The target was a putative pterin-4-alpha-carbinolamine dehydratase from Actinomycetes.

Target sequence: MRMDDASEWQRDGDTIRRTVVASDFRTAIAIVNEIAEQAEALNHHPDIDIRWRTLHLALTTHDAGGLTDLDYKLAARIDGIVADHQA

Starting minibinder sequence: SAPFRMRIERDEDGNLFIEITVRDSEAPGVMLIGLRILDRILEEIEDPENYRIRIRPDESDPGRFFIIIEPLRQQ

Structure prediction before any mutation:
């Protein structure tokens, strides 16, 4: 597995996590706002930790006590958002 | 009549806690509401790189959402 970037989802017990490093703070916030639109569309929301231009994202389904298809569906949408901003 | 309720607290360390509570199912968008508030707060911050911003749902209440703005330099 290549680990050339910090944008891959890693499983951490009942949670999947991804770190995204944006080109600047404004881009990081734009990504967060786009994630929020998808989260509201799915009614499924991530944990977001913003440190300057670095985003630490975490997904789990609390009601299920772990990961569900909703977590992976939102993760895929987030991956698309990040790719659009890194292209 | 408001679809949500907001509480803002600042602790002794300068952390700003924003609690957003959605009262009914008609008010989707609690995270979007919270991000609008965050955007306004960020307009007031001169050095956003000196802050950690955490956005998370309340595990015990699905209609509640938190934004925590934490100064990285306490001194």
């Amino acid at each position: 597995m290549r680990m050339d970037d910090a944008s891959e989802w890693q499983r951490d017990g009942d949670t999947i996590r991804r770190t995204v490093v944006a080109s600047d703070f404004r881009t990081a916030i734009a990504i967060v706002n786009e994630i929020a639109e998808q989260a509201e569309a799915l009614n499924h929301h991530p944990d977001i930790d913003i440190r300057w231009r670095t985003l630490h994202l975490a997904l789990t389904t609390h009601d299920a006590g772990g990961l569900t298809d909703l977590d992976y569906k939102l993760a895929a949408r987030i991956d698309g958002i990040v790719a659009d901003h890194q292209a | 009549s408001a679809p949500f309720r907001m509480r803002i607290e600042r602790d002794e360390d300068g952390n700003l806690f924003i609690e957003i509570t959605v009262r009914d199912s008609e008010a989707p968008g609690v995270m979007l509401i919270g991000l609008r508030i965050l955007d306004r707060i960020l307009e007031e911050i001169e050095d956003p790189e000196n802050y950690r911003i955490r956005i998370r749902p309340d595990e015990s209440d699905p209609g509640r959402f938190f934004i925590i703005i934490e100064p990285l330099r306490q001194q």

All structures and outcomes described here are computed predictions, plausible but not verified by experiment.

The first design carried E49D and was a poorer predicted binder than the starting sequence. The binder's Glu49 lay in a loop against the target's Trp52, and the shorter aspartate kept both that contact and the negative charge. The contacts did not explain the loss, and the starting sequence remained the working design.

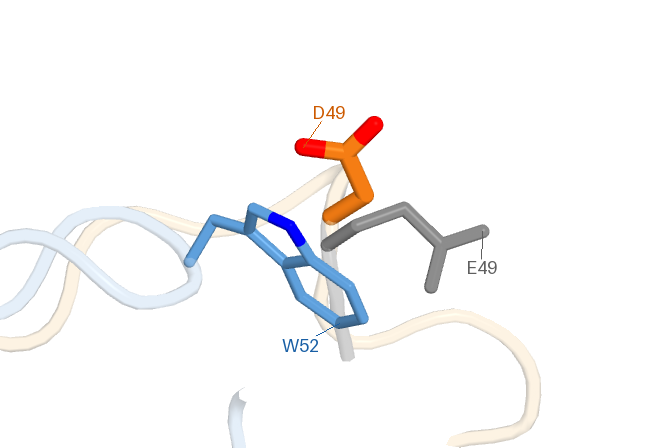
E49D beside the target's Trp52, with the old side chain in gray, the new one in orange and the target in blue. Each close-up shows one of several predicted models, with close polar atoms joined by dashes; only those that persist from model to model count as bonds in the text.

D39N, in the binder's first helix, gave a better predicted binder. Aspartate and asparagine alike only grazed the target's Ile29 and Asn33. Since the two are similar in size, the gain may have come from removing a charge at the edge of a nonpolar patch, where a neutral amide is easier to shield from water. This became the working design.

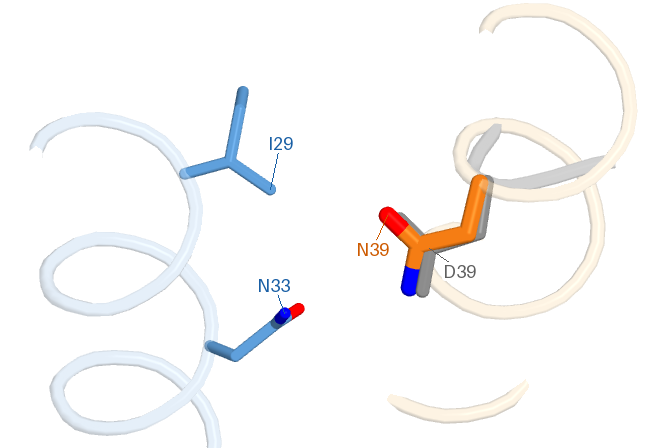
D39N near the target's Ile29 and Asn33.

With R54L, in the binder's third strand, predicted binding was about the same. Leucine rested against the target's Asp49 as arginine had, suggesting that the positive charge contributed little there. Elsewhere, the binder's Leu72 lost contact with the target's Arg51. The mutation was not kept.

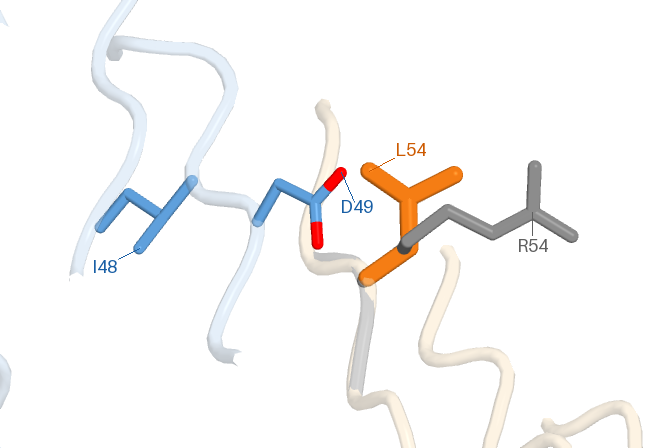
R54L with the target's Ile48 and Asp49.

L35H made a far poorer predicted binder and was discarded. From the first helix, the binder's Leu35 had nestled against Val32, Asn33 and Ala36 on a target helix, whereas the histidine design could not be placed reliably. A rigid, polar ring probably suited this largely nonpolar surface badly.

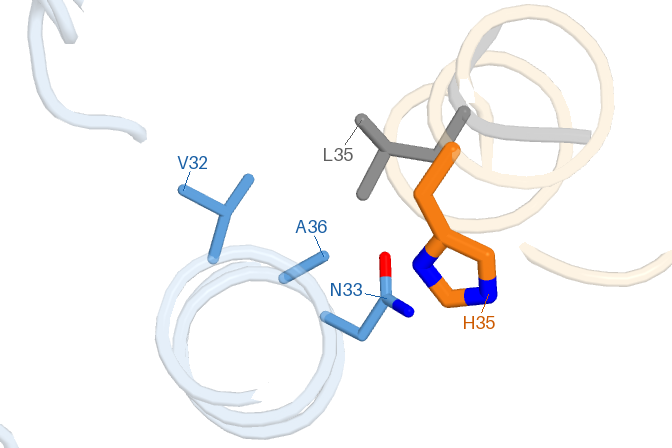
L35H shown with the target's Val32, Asn33 and Ala36.

The pair I53W/L72E produced a much poorer predicted binder, with no dependable binding geometry. The binder's Ile53 had paired its strand backbone with the target's Ile50 and packed against that residue, while Leu72, in a binder loop, had touched the target's Arg51. Tryptophan may have been too bulky for the strands to meet, but its effect could not be separated from that of the new glutamate. Neither mutation was kept.

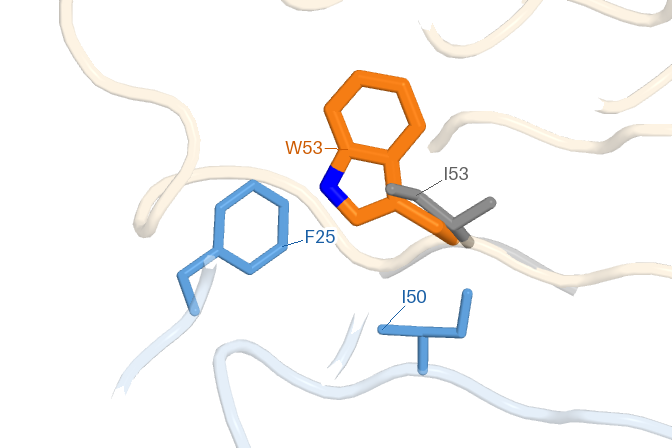
I53W with the target's Phe25 and Ile50.

I53A/F65Y was also a far poorer predicted binder than the working design, and its position on the target was uncertain. Alanine removed most of the side chain that had covered the target's Ile50. Tyrosine added a hydroxyl to the binder's Phe65, a fourth-strand residue that had leaned on the target's His45. Lost packing, a buried polar group or both could have been responsible, and the pair was dropped.

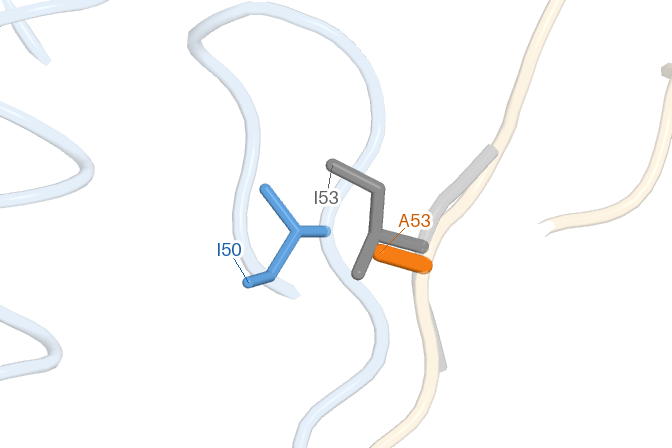
I53A next to the target's Ile50.

Introducing L42K into the first helix led to a far poorer predicted binder. The binder's Leu42 had sat against the target's Phe25 and Ile29, and with lysine no convincing complex emerged. The likely cause was the cost of pressing a charged group onto two hydrophobic side chains, and leucine stayed.

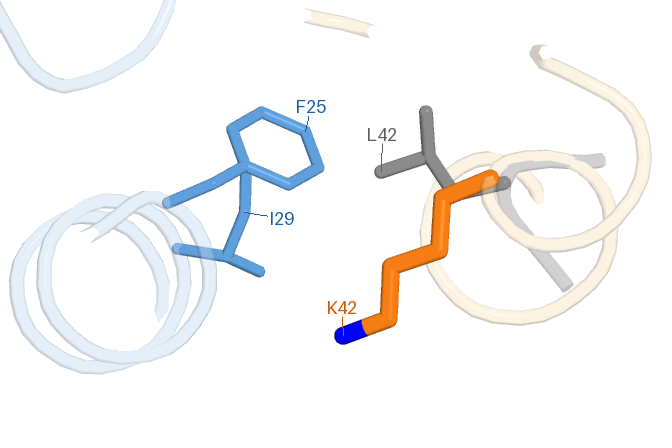
L42K with the target's Phe25 and Ile29.

The design with M31W/I33V, both in the first helix, was a poorer predicted binder and was set aside. The binder's Met31 had contacted the target's Ala36, Glu40, His45 and Ile48, with a hydrogen bond from its backbone to Glu40. Tryptophan retained all of this and also reached the target's Pro46, while binder position 33 made no consistent contact as either residue. The contacts offered no clear cause, and neither mutation could be blamed alone.

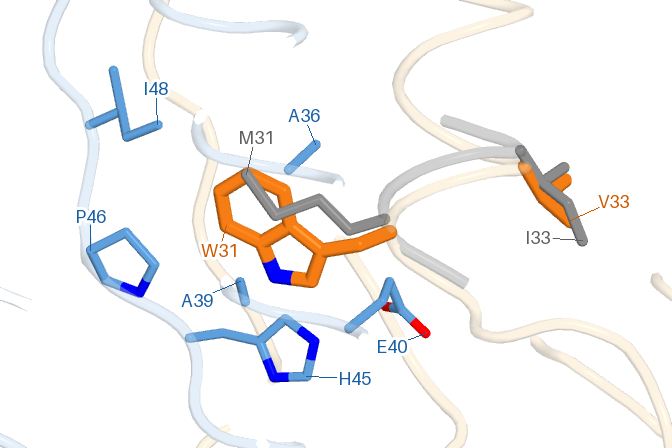
M31W/I33V with the target's Ala36, Ala39, Glu40, His45, Pro46 and Ile48.

M31A yielded a much poorer predicted binder, for which no bound arrangement could be trusted. A methyl group could hardly span the space that methionine had filled between the target's helix, at Ala36 and Glu40, and its His45 and Ile48. Alanine offers the same backbone for hydrogen bonding, so the loss pointed to side-chain packing. The working design kept Met31.

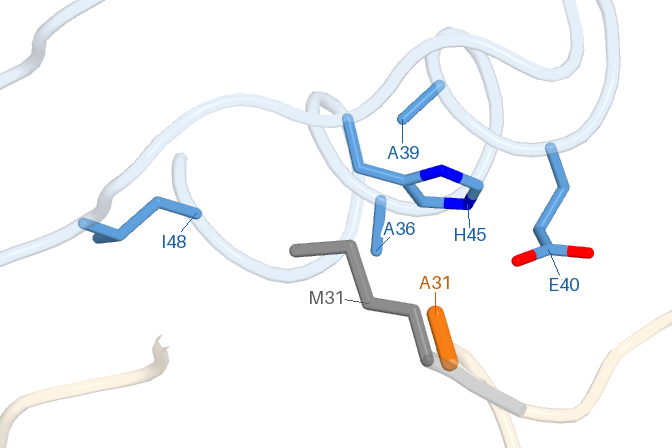
M31A with the target's Ala36, Ala39, Glu40, His45 and Ile48.

Two loop mutations, E59P/D61N, together made a better predicted binder, and both were carried forward. Proline lay against the target's His62 as glutamate had, and binder position 61 had no lasting contact before or after. Nearby, the binder's Arg56 gained packing and a salt bridge with the target's Asp47, plus a hydrogen bond to the backbone of the target's Ile48. The binder's Arg52 stopped packing against the target's Asp49. A stiffer or less negative loop may have helped the adjoining strand settle beside these aspartates, though neither mutation was tested alone.

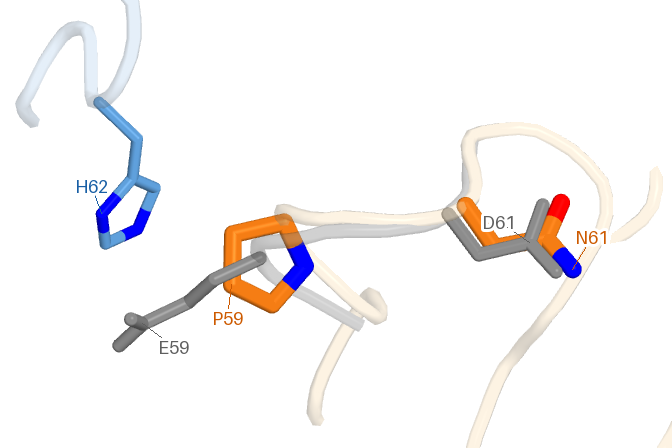
E59P/D61N with the target's His62.

On this background, M31Y was a poorer predicted binder and was not adopted. Tyrosine kept the contacts with the target's Ala36 and His45 and traded Pro46 for packing on Glu40, but the backbone hydrogen bond to Glu40 disappeared. The binder's Arg56 lost its new salt bridge and hydrogen bond, and its Leu35 left the target's Val32. Added contacts from the binder's Arg52 and Pro57 to the target's Asp49 and Asp47, respectively, apparently did not compensate. In this setting the ring may have shifted the surrounding interface.

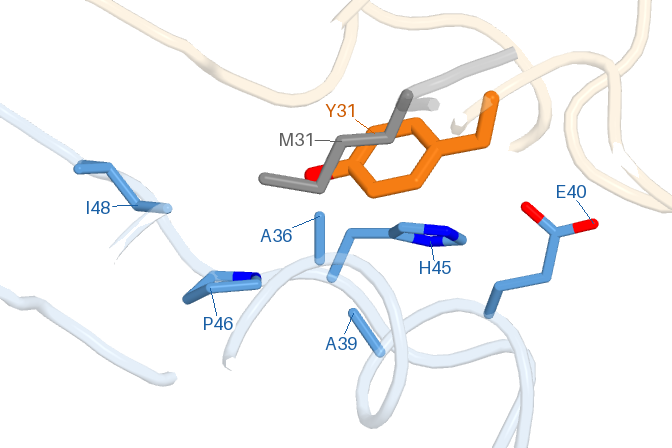
M31Y with the target's Ala36, Ala39, Glu40, His45, Pro46 and Ile48.

L35M resulted in a better predicted binder and entered the working design. Methionine stayed against the target's Val32 and Asn33 but gave up Ala36, and the binder's Arg52 no longer packed against the target's Arg51. These changes did not account for the gain, although a flexible, unbranched hydrophobic chain may have fitted between the two helices more comfortably.

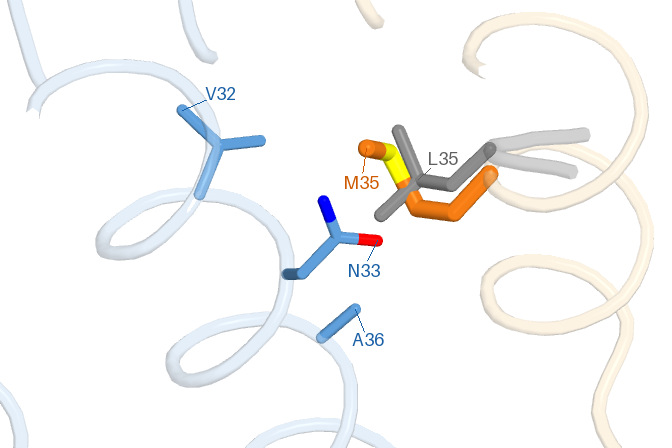
L35M with the target's Val32, Asn33 and Ala36.

Combining L32I/I55L gave a better predicted binder again, and both mutations were retained. In the binder's helix, Ile32 met the target's Ala36, Glu37 and Glu40 just as leucine had. In its strand, Leu55 preserved the backbone pairing and packing with the target's Ile48. The binder's Met31 lost contact with the target's Pro46. Altered branching may have refined the fit at either site, but the contacts did not show how.

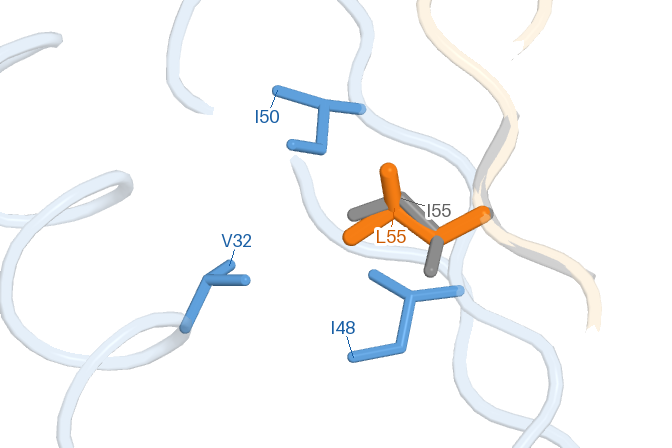
I55L with the target's Val32, Ile48 and Ile50.

L38R/P59V turned the working design into a far poorer predicted binder with no well-defined placement, and was rejected. The binder's helical Leu38 had only brushed the target's Ile50, but arginine there would have brought a long, charged chain toward a hydrophobic surface. Valine also removed the proline's constraint on the loop beside the target's His62. Either change could have done the damage.

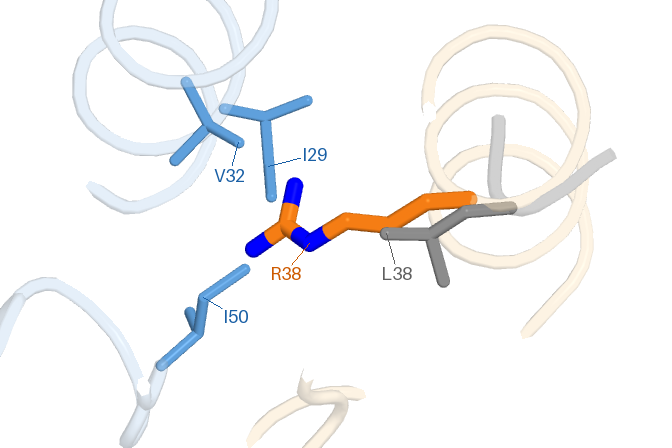
L38R overlaid on the earlier design's pose, with the target's Ile29, Val32 and Ile50.

When M31Y was repeated on the current working design, it was about as good a predicted binder. This time tyrosine preserved the backbone hydrogen bond to the target's Glu40 and the packing on Ala36, Glu40 and His45. It also reached the target's Pro46 and Ile48 and hydrogen-bonded to the Pro46 backbone. The intervening mutations at binder positions 32, 35 and 55 may have helped accommodate the ring, but its extra contacts brought no clear benefit, and methionine stayed.

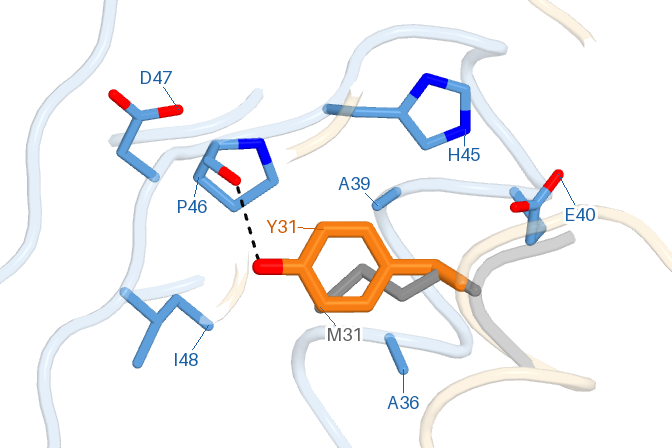
M31Y with the target's Ala36, Ala39, Glu40, His45, Pro46, Asp47 and Ile48.

The M31Q/L55G design was a much poorer predicted binder and could not be positioned with any certainty. Glutamine put a polar amide where methionine had met the target's Ala36, Glu40 and His45. Glycine removed the side chain covering the target's Ile48 and probably loosened the strand paired with it. Their separate effects were unknown, and both were dropped.

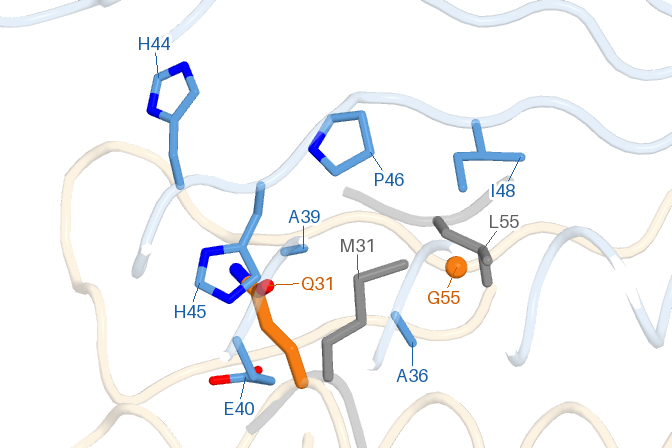
M31Q/L55G overlaid on the earlier design's pose, with the target's Ala36, Ala39, Glu40, His44, His45, Pro46 and Ile48.

A repeat of E49D left predicted binding essentially unchanged and was not kept. Either acidic side chain again rested on the target's Trp52. The penalty seen in the starting sequence therefore seemed to depend on the rest of the binder.

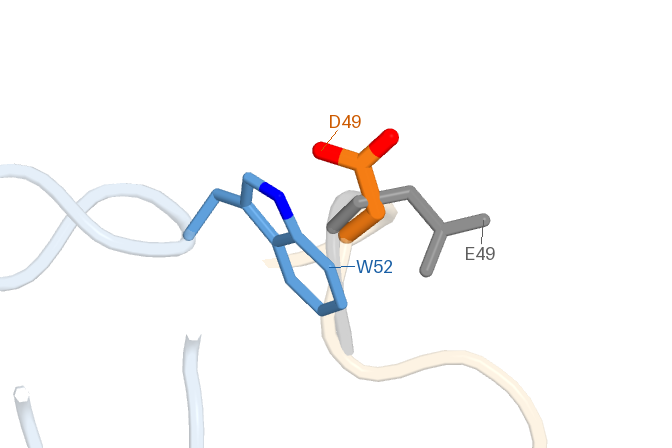
E49D with the target's Trp52.

P48V, in the same loop, gave a comparable predicted binder. Proline had touched the target's Phe25 and Trp52, while valine touched only Phe25, suggesting that a small hydrophobic residue could serve without reaching both rings. The working design retained proline.

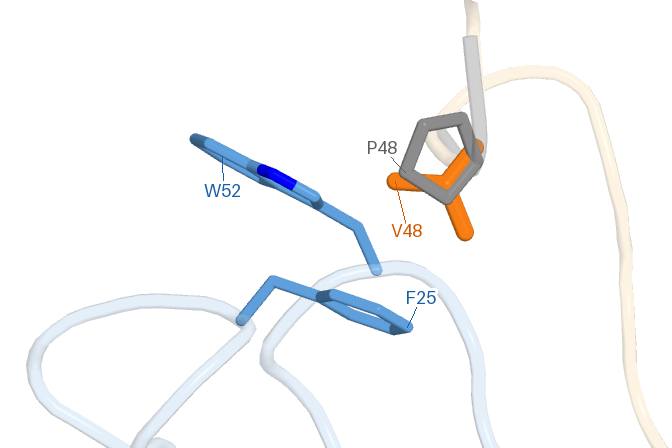
P48V with the target's Phe25 and Trp52.

With I41V/E49D, the design was neither a better nor a poorer predicted binder. Position 41 in the binder's helix had no regular contact with the target as either residue. The binder's Asp49 stayed on the target's Trp52 and added a salt bridge and a backbone hydrogen bond to the target's Arg51, while the binder's Arg54 came away from the target's Asp49. The gains and losses may have offset one another, and neither mutation was adopted.

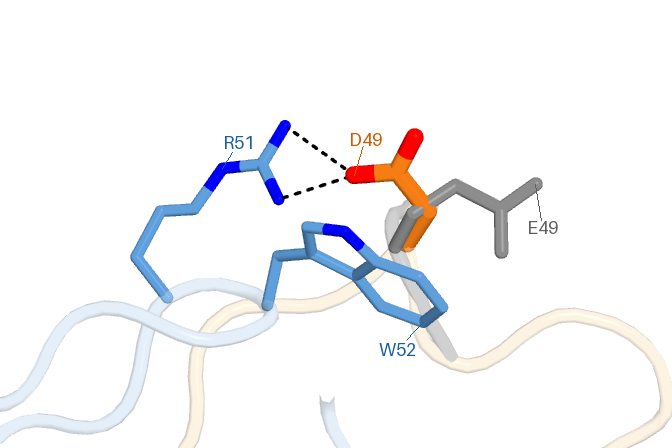
E49D with the target's Arg51 and Trp52.

The best design overall carried L32I/L35M/D39N/I55L/E59P/D61N. It was a far better predicted binder than the starting sequence, and its interface was modelled with confidence.

Final sequence: SAPFRMRIERDEDGNLFIEITVRDSEAPGVMIIGMRILNRILEEIEDPENYRIRLRPDPSNPGRFFIIIEPLRQQ

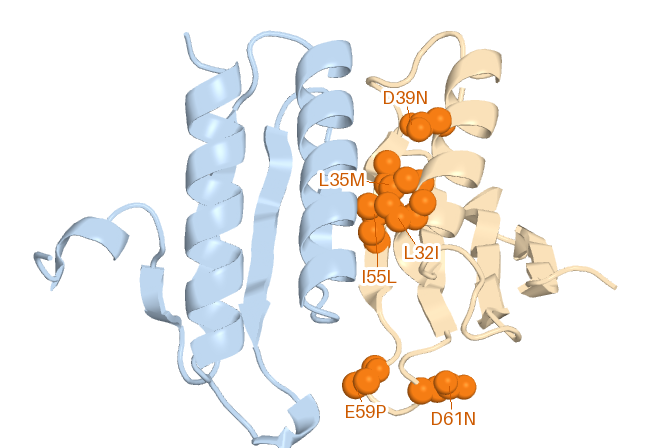
The whole final complex, with the target in pale blue, the binder in pale orange and the side chains that differ from the start as orange spheres.

For this target, the predictions favored a binder helix with a hydrophobic face, set beside a strand that paired with the target's own. On the helix, position 31 needed a substantial side chain against the target's Ala36, Glu40 and His45. Methionine served well, and tyrosine at best matched it. The backbones of the binder's Val30 and Met31 hydrogen-bonded to the target's Glu40, with the binder's Ile32 packed alongside. Further along, the predictions favored methionine at 35 against the target's Val32 and Asn33, leucine at 42 against its Phe25 and Ile29, and neutral asparagine at 39, which hydrogen-bonded to the target's Asn33 in the final complex.

On the strand, they favored aliphatic residues at binder positions 53 and 55, combining backbone pairing with packing on the target's Ile50 and Ile48. The binder's Arg56 ended up in salt bridges with the target's Asp47 and Asp49, next to a loop carrying Pro59 and Asn61 in place of two acidic residues. Binder positions 48 and 54 tolerated the mutations tried, as did 49 in later designs.

The clearest things to avoid, by these predictions, were alanine at 31, histidine at 35 and lysine at 42. Large size changes at 53, glycine at 55 and arginine at 38 were also suspect, although each was seen only in a pair. Added contacts alone were an unreliable guide, and the predicted gains came with modest reshaping of hydrophobic side chains and the removal of negative charges around them.